Mutating a nanobody against shikimate kinase

The target, shikimate kinase from Flavobacteriia: MKKIVLVGYMGSGKSHIGQLLSKMLHLHYLDLDDVIENHENKSIKNIFETQGEIYFRKIEHQILNELMQNANDMVLSLGGGTPCYYDNYHWLENPKIQSIYLEASVATLFERLQTQKAKRPILAPLSDDEMSSFIAKHLFERNEFYRKSQHIVSVNQKTPEQIVQEILLLLA

The starting nanobody: QVQLVESGGGLVQVGGSLRLSCVVSGSFSPLSWMGWYRQAPGKRREMVADILSGFVTEYAGSVKGRFTISRDNAKKTSYLQMNNVKPEDTGVYYCRLSNKKEYWGQGTQVTVSS

Predicted structure:
């Protein structure tokens, strides 16, 4: 069994799909941000505020490398920005890793993030048009890295169960 | 060279408690997985508990609520606190470390008597 890595934009469902998939495969599920917070004994917000983004991306890179080199199999979800920094995207191309991009259209992401808008400071002040444009631009900048994944699975108009079954067929 | 040394095994009465320890010598990372496995006579080795850094990643269903895994990264040590032990907990307990490779200890016998 290989390592399974989930990538995608915020709102793509990485955590929910990862938890379901890991349960079906009897693998440990990890969220990279949770591992970083545990390792640093600080929230990601606090890390950014006290030590800055450059520090965060460095420890993110180091921790990702240790996890990917571990002998254990796992389902690991990455942060939305993780693939875009350092050479982290190389893990998505590694034949020993089963990387899956959970691809959502701008429309799907807008719909899902709209219900969370007030809870996300970067989105809260935006009008609907501004939010859609922000998502489209931000996703465009990141898409090159996500598409280095070995598998691309659309989440549009699918239930979590359908998405998990599609992934299981791809991994078989 | 990485070596794992278990200690704390022995005889314990049903319902009693026992604490196992595993000390790692050699290469160690806080991001290594540490775990405890056990093997009863005539059965396959089974996972009991796993821990990554400061959080537990799994317990076997048969030990949930009774056993607690922990670790002290500064001492390169993993602990398994066994409470309210049952006859089916009898077996050889092995410490496991996973980093770039998988390492095992030689095992420590736990025998639960009535």
């Amino acid at each position: 069994m290989k390592k399974i890595v989930l990538v995608g934009y915020m709102g793509s469902g990485k955590s929910h799909i990862g938890q379901l998939l890991s349960k079906m495969l009897h693998l440990h599920y990890l969220d990279l941000d949770d591992v970083i917070e545990n390792h640093e004994n600080k929230s990601i917000k606090n890390i950014f505020e006290t030590q800055g983004e450059i520090y965060f991306r460095k420890i993110e890179h180091q921790i990702l490398n240790e996890l990917m080199q571990n002998a254990n199999d796992m389902v690991l979800s990455l942060g939305g920005g993780t693939p875009c920094y350092y050479d982290n995207y190389h893990w998505l191309e590694n034949p020993k890793i089963q990387s899956i991009y959970l691809e959502a259209s701008v429309a799907t992401l807008f719909e899902r993030l709209q219900t969370q808008k007030a809870k996300r400071p970067i989105l809260a002040p935006l009008s609907d048009d501004e939010m859609s444009s922000f998502i489209a631009k931000h996703l465009f900048e990141r898409n090159e890295f996500y598409r280095k994944s070995q598998h691309i699975v659309s989440v549009n108009q699918k239930t979590p169960e359908q998405i998990v079954q599609e992934i299981l067929l791809l991994l078989a | 060279q990485v070596q794992l040394v278990e200690s704390g095994g022995g005889l314990v009465q049903v319902g009693g408690s026992l604490r196992l320890s595993c000390v790692v010598s050699g290469s160690f990372s806080p991001l290594s997985w540490m775990g405890w496995y056990r093997q009863a006579p005539g059965k396959r080795r089974e996972m009991v508990a796993d821990i990554l850094s400061g959080f537990v990643t799994e317990y076997a269903g048969s030990v949930k609520g009774r056993f607690t895994i922990s670790r002290d990264n500064a001492k390169k040590t993993s602990y398994l606190q066994m409470n309210n032990v049952k006859p089916e907990d009898t077996g050889v307990y092995y410490c496991r470390l996973s980093n770039k490779k998988e390492y095992w200890g030689q095992g420590t016998q736990v025998t639960v008597s009535s």

The site on the target comprises strand residues Y29, L30 and M74, helix residues including D34, V35, N38, I63, E66, L67 and Q69, and loop residues H28, N70, A71 and N72. Numbering runs sequentially along each chain, without an antibody scheme. All structures and effects here come from computation, not experiment. Each mutant is made from the running best, initially the starting nanobody, and compared with it. Mutations are always in the binder.

1. Take S to A at position 53 and S to D at position 98. S53 in CDR2 hydrogen-bonds to target N38, and S98 in CDR3 to target N70 and N72. Is predicted binding increased, decreased or unchanged? Prediction: Greatly decreased. A53 rests against target V35, and neighbouring G54 loses its backbone bond to N38. D98 keeps several bonds but has no side-chain bond to N70. Lost bonds and a poorly accommodated charge could both contribute.

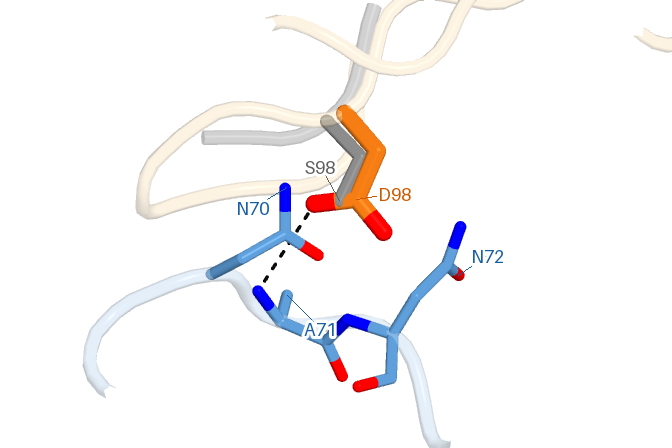
S to D at position 98 beside target N70, A71 and N72, with the old side chain gray, the new one orange and target residues blue. In every panel, a dashed line is a polar contact in that particular model; the text counts only contacts that most of the models share.

2. Gain, loss or no change from S to R at position 32, where the CDR1 serine grazes target N70, with S to V at position 98, which bonds to N70 and N72? Prediction: Loss. R32 finds no lasting partner. V98 keeps the backbone bond to N70 and packs against target A71 and N72, but that packing probably cannot replace the serine hydroxyl's bonds.

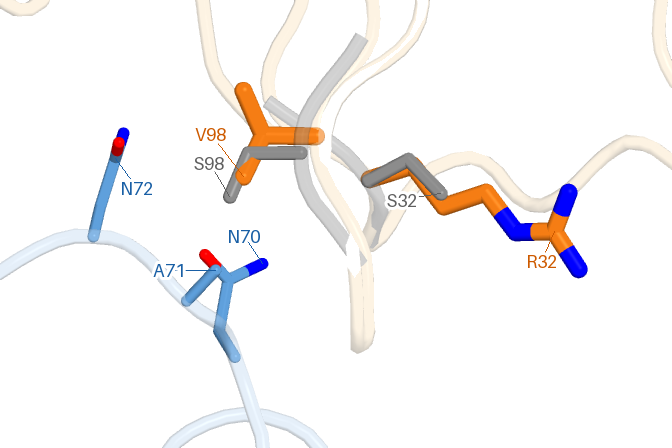
S to V at position 98 and S to R at position 32, with target N70, A71 and N72.

3. W33 in CDR1 lies against target H28, L30, N70, N72 and M74, while S98 bonds to N70 and N72. If we introduce W to H at position 33 and S to Q at position 98, should we expect improvement? Prediction: No, expect a large decline. No reliable pose emerges, so new contacts are unknown. Histidine may be too polar for this patch, and glutamine too long for the serine's place.

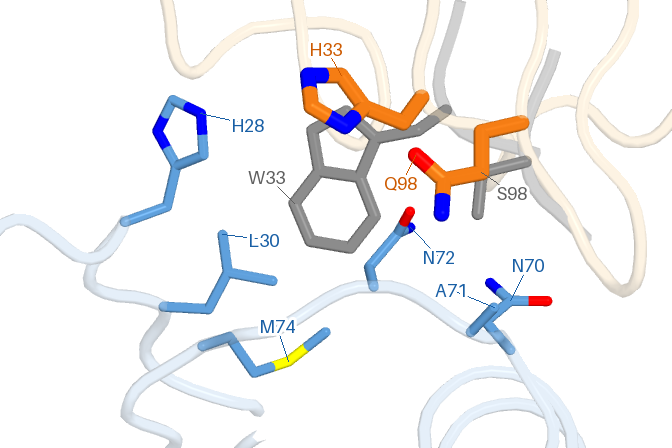
W to H at position 33 and S to Q at position 98, with target H28, L30, N70, N72 and M74.

4. F55 in CDR2 covers target L30, V35 and N38, and R96 in CDR3 hydrogen-bonds to target N72. Would you expect F to N at position 55 with R to V at position 96 to destabilise the complex? Prediction: Yes, it is likely much destabilised. The binder cannot be placed with confidence. Plausibly, asparagine covers the hydrophobic residues poorly, and valine has no side-chain donor for N72.

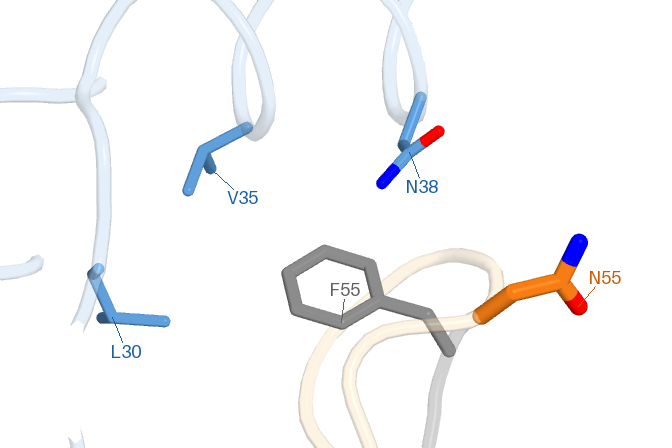
F to N at position 55, with target L30, V35 and N38.

5. In CDR2, D50 hydrogen-bonds to target H28, and E58 packs against it. Can you tell me whether D to Y at position 50 with E to I at position 58 loses or gains predicted affinity? Prediction: It loses a great deal, leaving no dependable pose. Both acidic partners of the histidine disappear together, and tyrosine may crowd a space that fits aspartate.

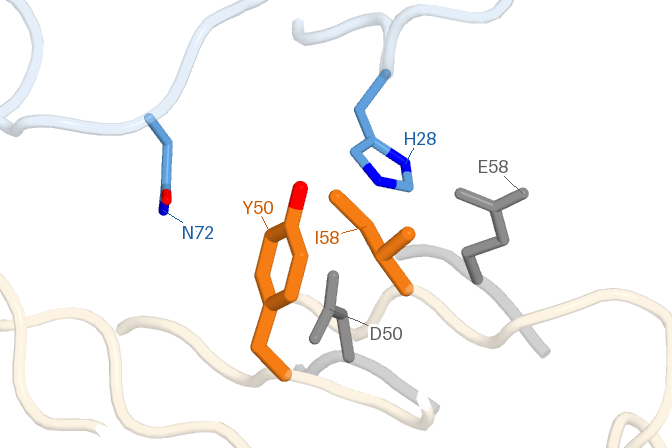
D to Y at position 50 and E to I at position 58, with target H28 and N72.

6. S29 in CDR1 hydrogen-bonds to target E66, and K101 in CDR3 brushes target A71. Would you keep or drop S to Y at position 29 with K to I at position 101? Prediction: Drop it; modelled binding suffers. The new tyrosine makes no stable contact, and I101 still only brushes A71. Binder W33 picks up target L67, but L31 leaves target H39 and F55 leaves V35. The missing E66 bond is one possible cause.

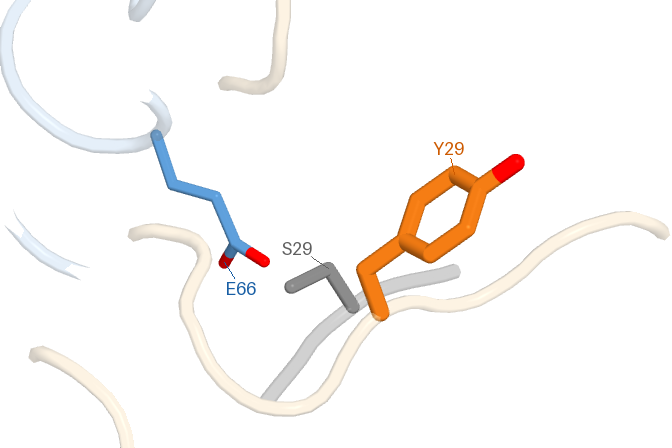
S to Y at position 29, with target E66.

7. Consider W to F at position 33 and G to S at position 54. W33 touches target H28, L30, N70, N72 and M74, and the G54 backbone bonds to target N38. Is predicted binding increased, decreased or unchanged? Prediction: Increased, making this the running best. F33 keeps all five contacts, and binder D50 gains a bond to N72. CDR2 loses its bonds to N38, with S54 making no steady contact, and binder V56 replaces F55 against L30. Perhaps the smaller ring lets D50 reach N72, but neither mutation is tested alone.

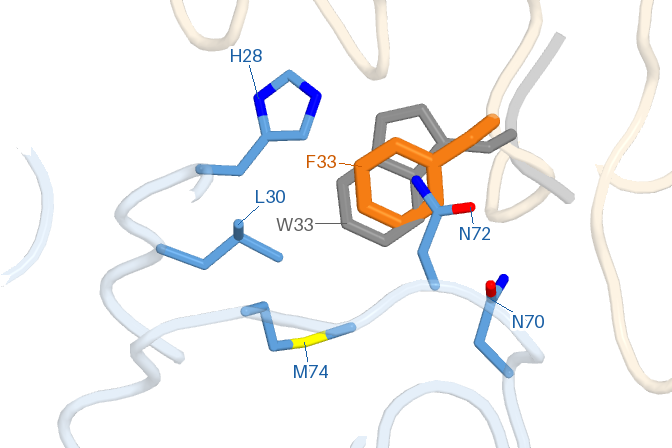
W to F at position 33, with target H28, L30, N70, N72 and M74.

8. E58 now only skims target H28, and E102 in CDR3 has no regular target contact. Gain, loss or no change from E to Y at position 58 with E to D at position 102? Prediction: Loss. Yet Y58 packs against H28 and hydrogen-bonds to the backbone of target Y29, while D102 just reaches target A71. These contacts do not explain the decline.

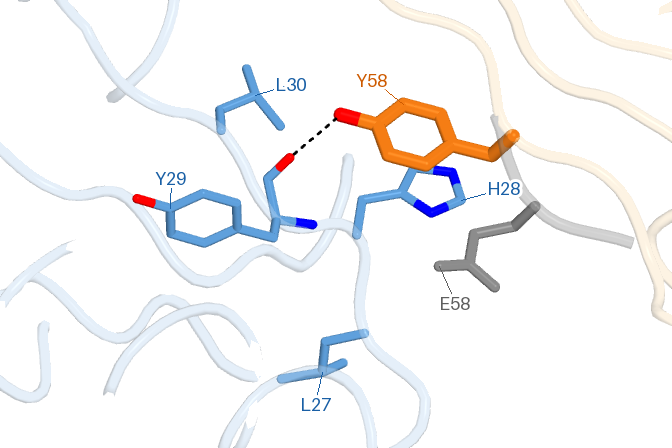
E to Y at position 58, with target L27, H28, Y29 and L30.

9. If we introduce E to Y at position 58, which skims target H28, with K to R at position 100, where the CDR3 lysine packs against target Q69, should we expect improvement? Prediction: Yes, and this becomes the running best. Y58 again engages H28 and the target Y29 backbone. R100 adds a hydrogen bond to Q69, plausibly through its longer reach and extra donors. Since Y58 appears in both a decline and a gain, the accompanying mutation seems to matter.

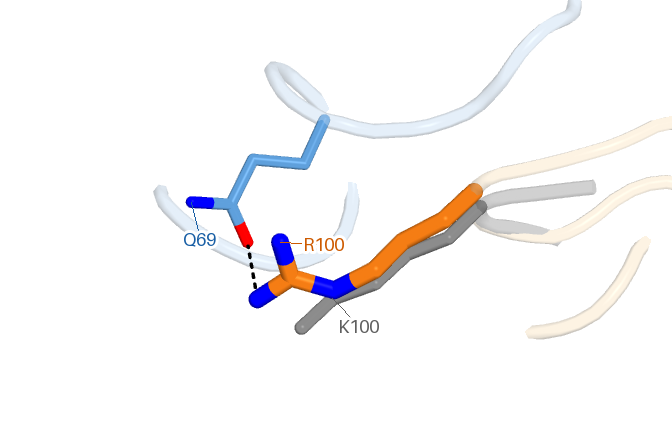
K to R at position 100, with target Q69.

10. S29 here barely meets target E66, and N99 in CDR3 bonds backbone to backbone with target A71. Would you expect S to N at position 29 with N to F at position 99 to destabilise the complex? Prediction: No, stability likely stays about the same, and the running best stands. N29 has no steady partner. F99 keeps the backbone bond and packs against E66, which also forms a salt bridge with binder R100. Added contacts evidently do not guarantee a gain.

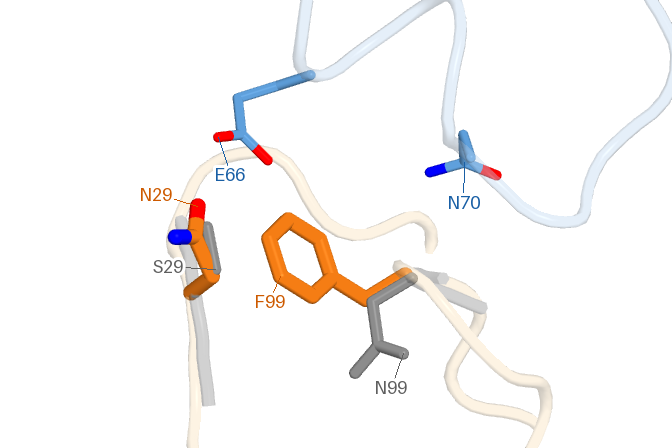
N to F at position 99 and S to N at position 29, with target E66 and N70.

11. P30 in CDR1 has no lasting target contact, and N99 holds target A71 through its backbone. Does P to S at position 30 with N to T at position 99 lose or gain predicted affinity? Prediction: It gains, and becomes the running best. S30 also stays clear, and T99 keeps the backbone bond. Binder L31 trades target H39 for L67, and L52 regains target L30 as F33 leaves it. Removing proline may let CDR1 settle differently, though the contacts give no clear explanation.

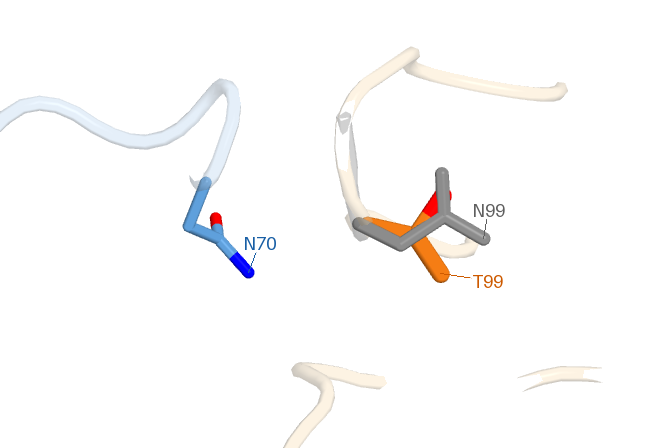
N to T at position 99, with target N70.

12. D50 bonds to target H28 and N72, while Y58 engages H28 and the target Y29 backbone. Would you keep or drop D to G at position 50 with Y to K at position 58? Prediction: Drop it; modelled binding suffers badly, with no trustworthy pose. Glycine removes the bonding carboxylate and lysine replaces the ring, probably leaving H28 poorly held.

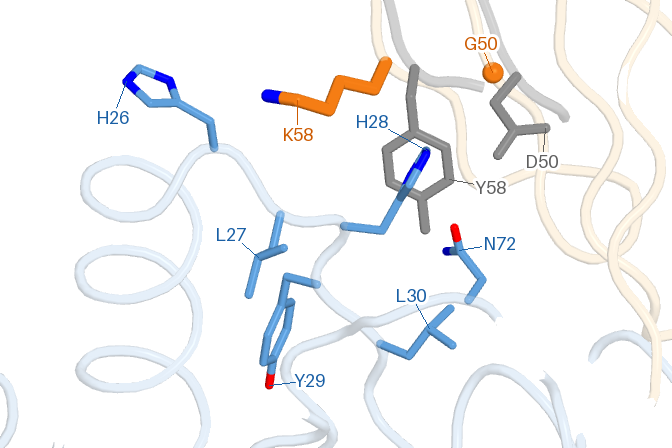
Y to K at position 58 and D to G at position 50, with target H28, Y29 and N72.

13. Now pair D to G at position 50, which bonds to target H28 and N72, with R to S at position 100, which bonds to target Q69. Is predicted binding increased, decreased or unchanged? Prediction: Sharply decreased, and the pose is again uncertain. Serine is probably too short for Q69. Every mutant lacking D50 fares very poorly, suggesting that it is an anchor, although each carries a second mutation.

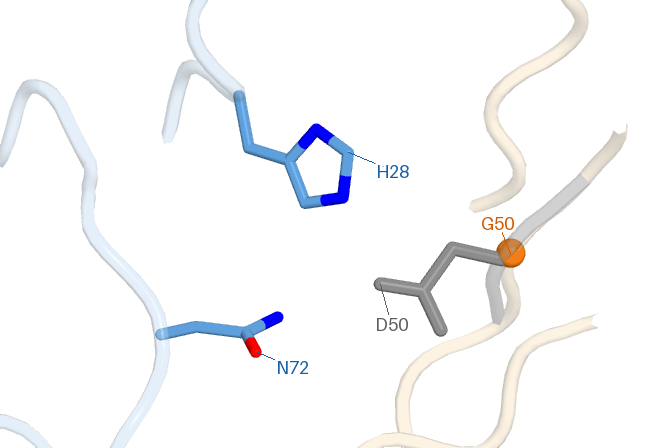
D to G at position 50, laid onto the earlier design's pose, with target H28 and N72.

14. Y58 contacts target H28 and Y29, and R96 bonds to target N72. Gain, loss or no change from Y to L at position 58 with R to N at position 96? Prediction: A large loss. L58 packs against target H26, L27 and H28 but cannot bond to Y29, and N96 has no stable partner. Extra nonpolar packing apparently fails to make up for the two missing hydrogen bonds.

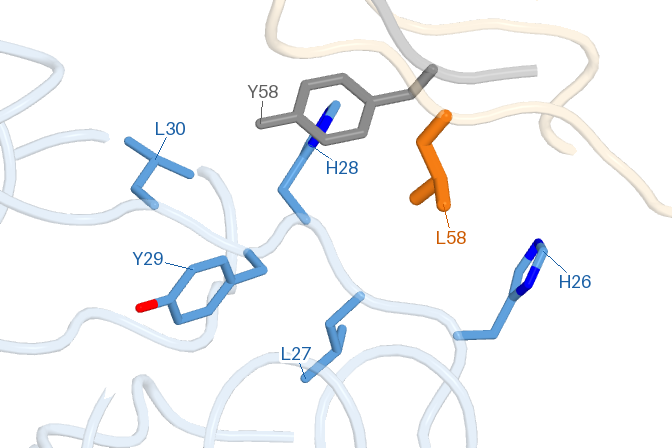
Y to L at position 58, with target H26, L27, H28 and Y29.

15. S29 in this running best bonds to target E66, and F33 lies against target H28, N70, N72 and M74. If we introduce S to K at position 29 and F to H at position 33, should we expect improvement? Prediction: No, expect a steep decline, with no credible pose. Lysine could in principle pair with E66, but both mutants carrying H33 lose their pose, hinting that this position needs a less polar ring.

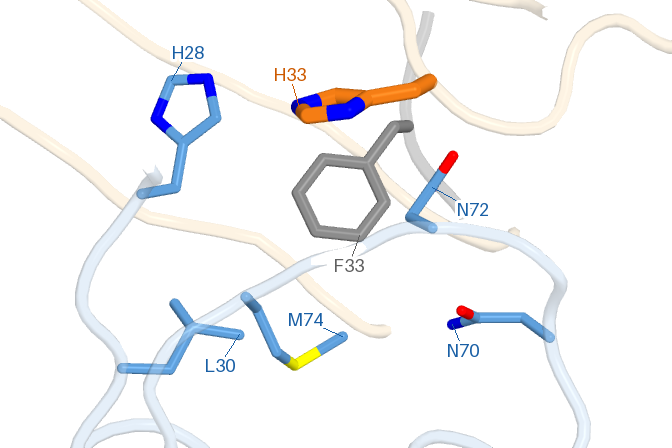
F to H at position 33, with target H28, L30, N70, N72 and M74.

The overall best is mutant 11, predicted to be far better than the start and to have a confidently modelled interface. It carries S30, F33, S54, Y58, T99 and R100.

Its sequence: QVQLVESGGGLVQVGGSLRLSCVVSGSFSSLSFMGWYRQAPGKRREMVADILSSFVTYYAGSVKGRFTISRDNAKKTSYLQMNNVKPEDTGVYYCRLSTRKEYWGQGTQVTVSS

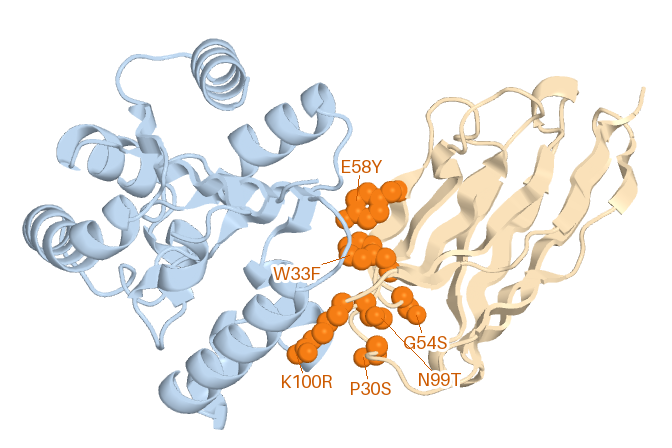
The whole final complex, with the target pale blue, the binder pale orange and side chains that differ from the start as orange spheres.

What does this target want from a binder? The predictions favor a hydrogen-bond network around target H28 and N70 to N72: aspartate at binder position 50, arginine at 96, a small hydroxyl at 98, and a backbone bond from 99, where several side chains fit and the best design has threonine. They favor hydrophobic packing alongside it, with F33 against target H28 and M74, L31 against I63 and L67, L52 against L30, and F55 against V35. At the edges, they favor binder Y58 for the target Y29 backbone together with R100 for Q69, and retaining S29 near E66.

The predictions argue against histidine at 33, replacing D50 or S98, shortening R96, and trading hydrogen bonds for nonpolar bulk. Because every mutation comes paired with another, these preferences for single positions remain inferences.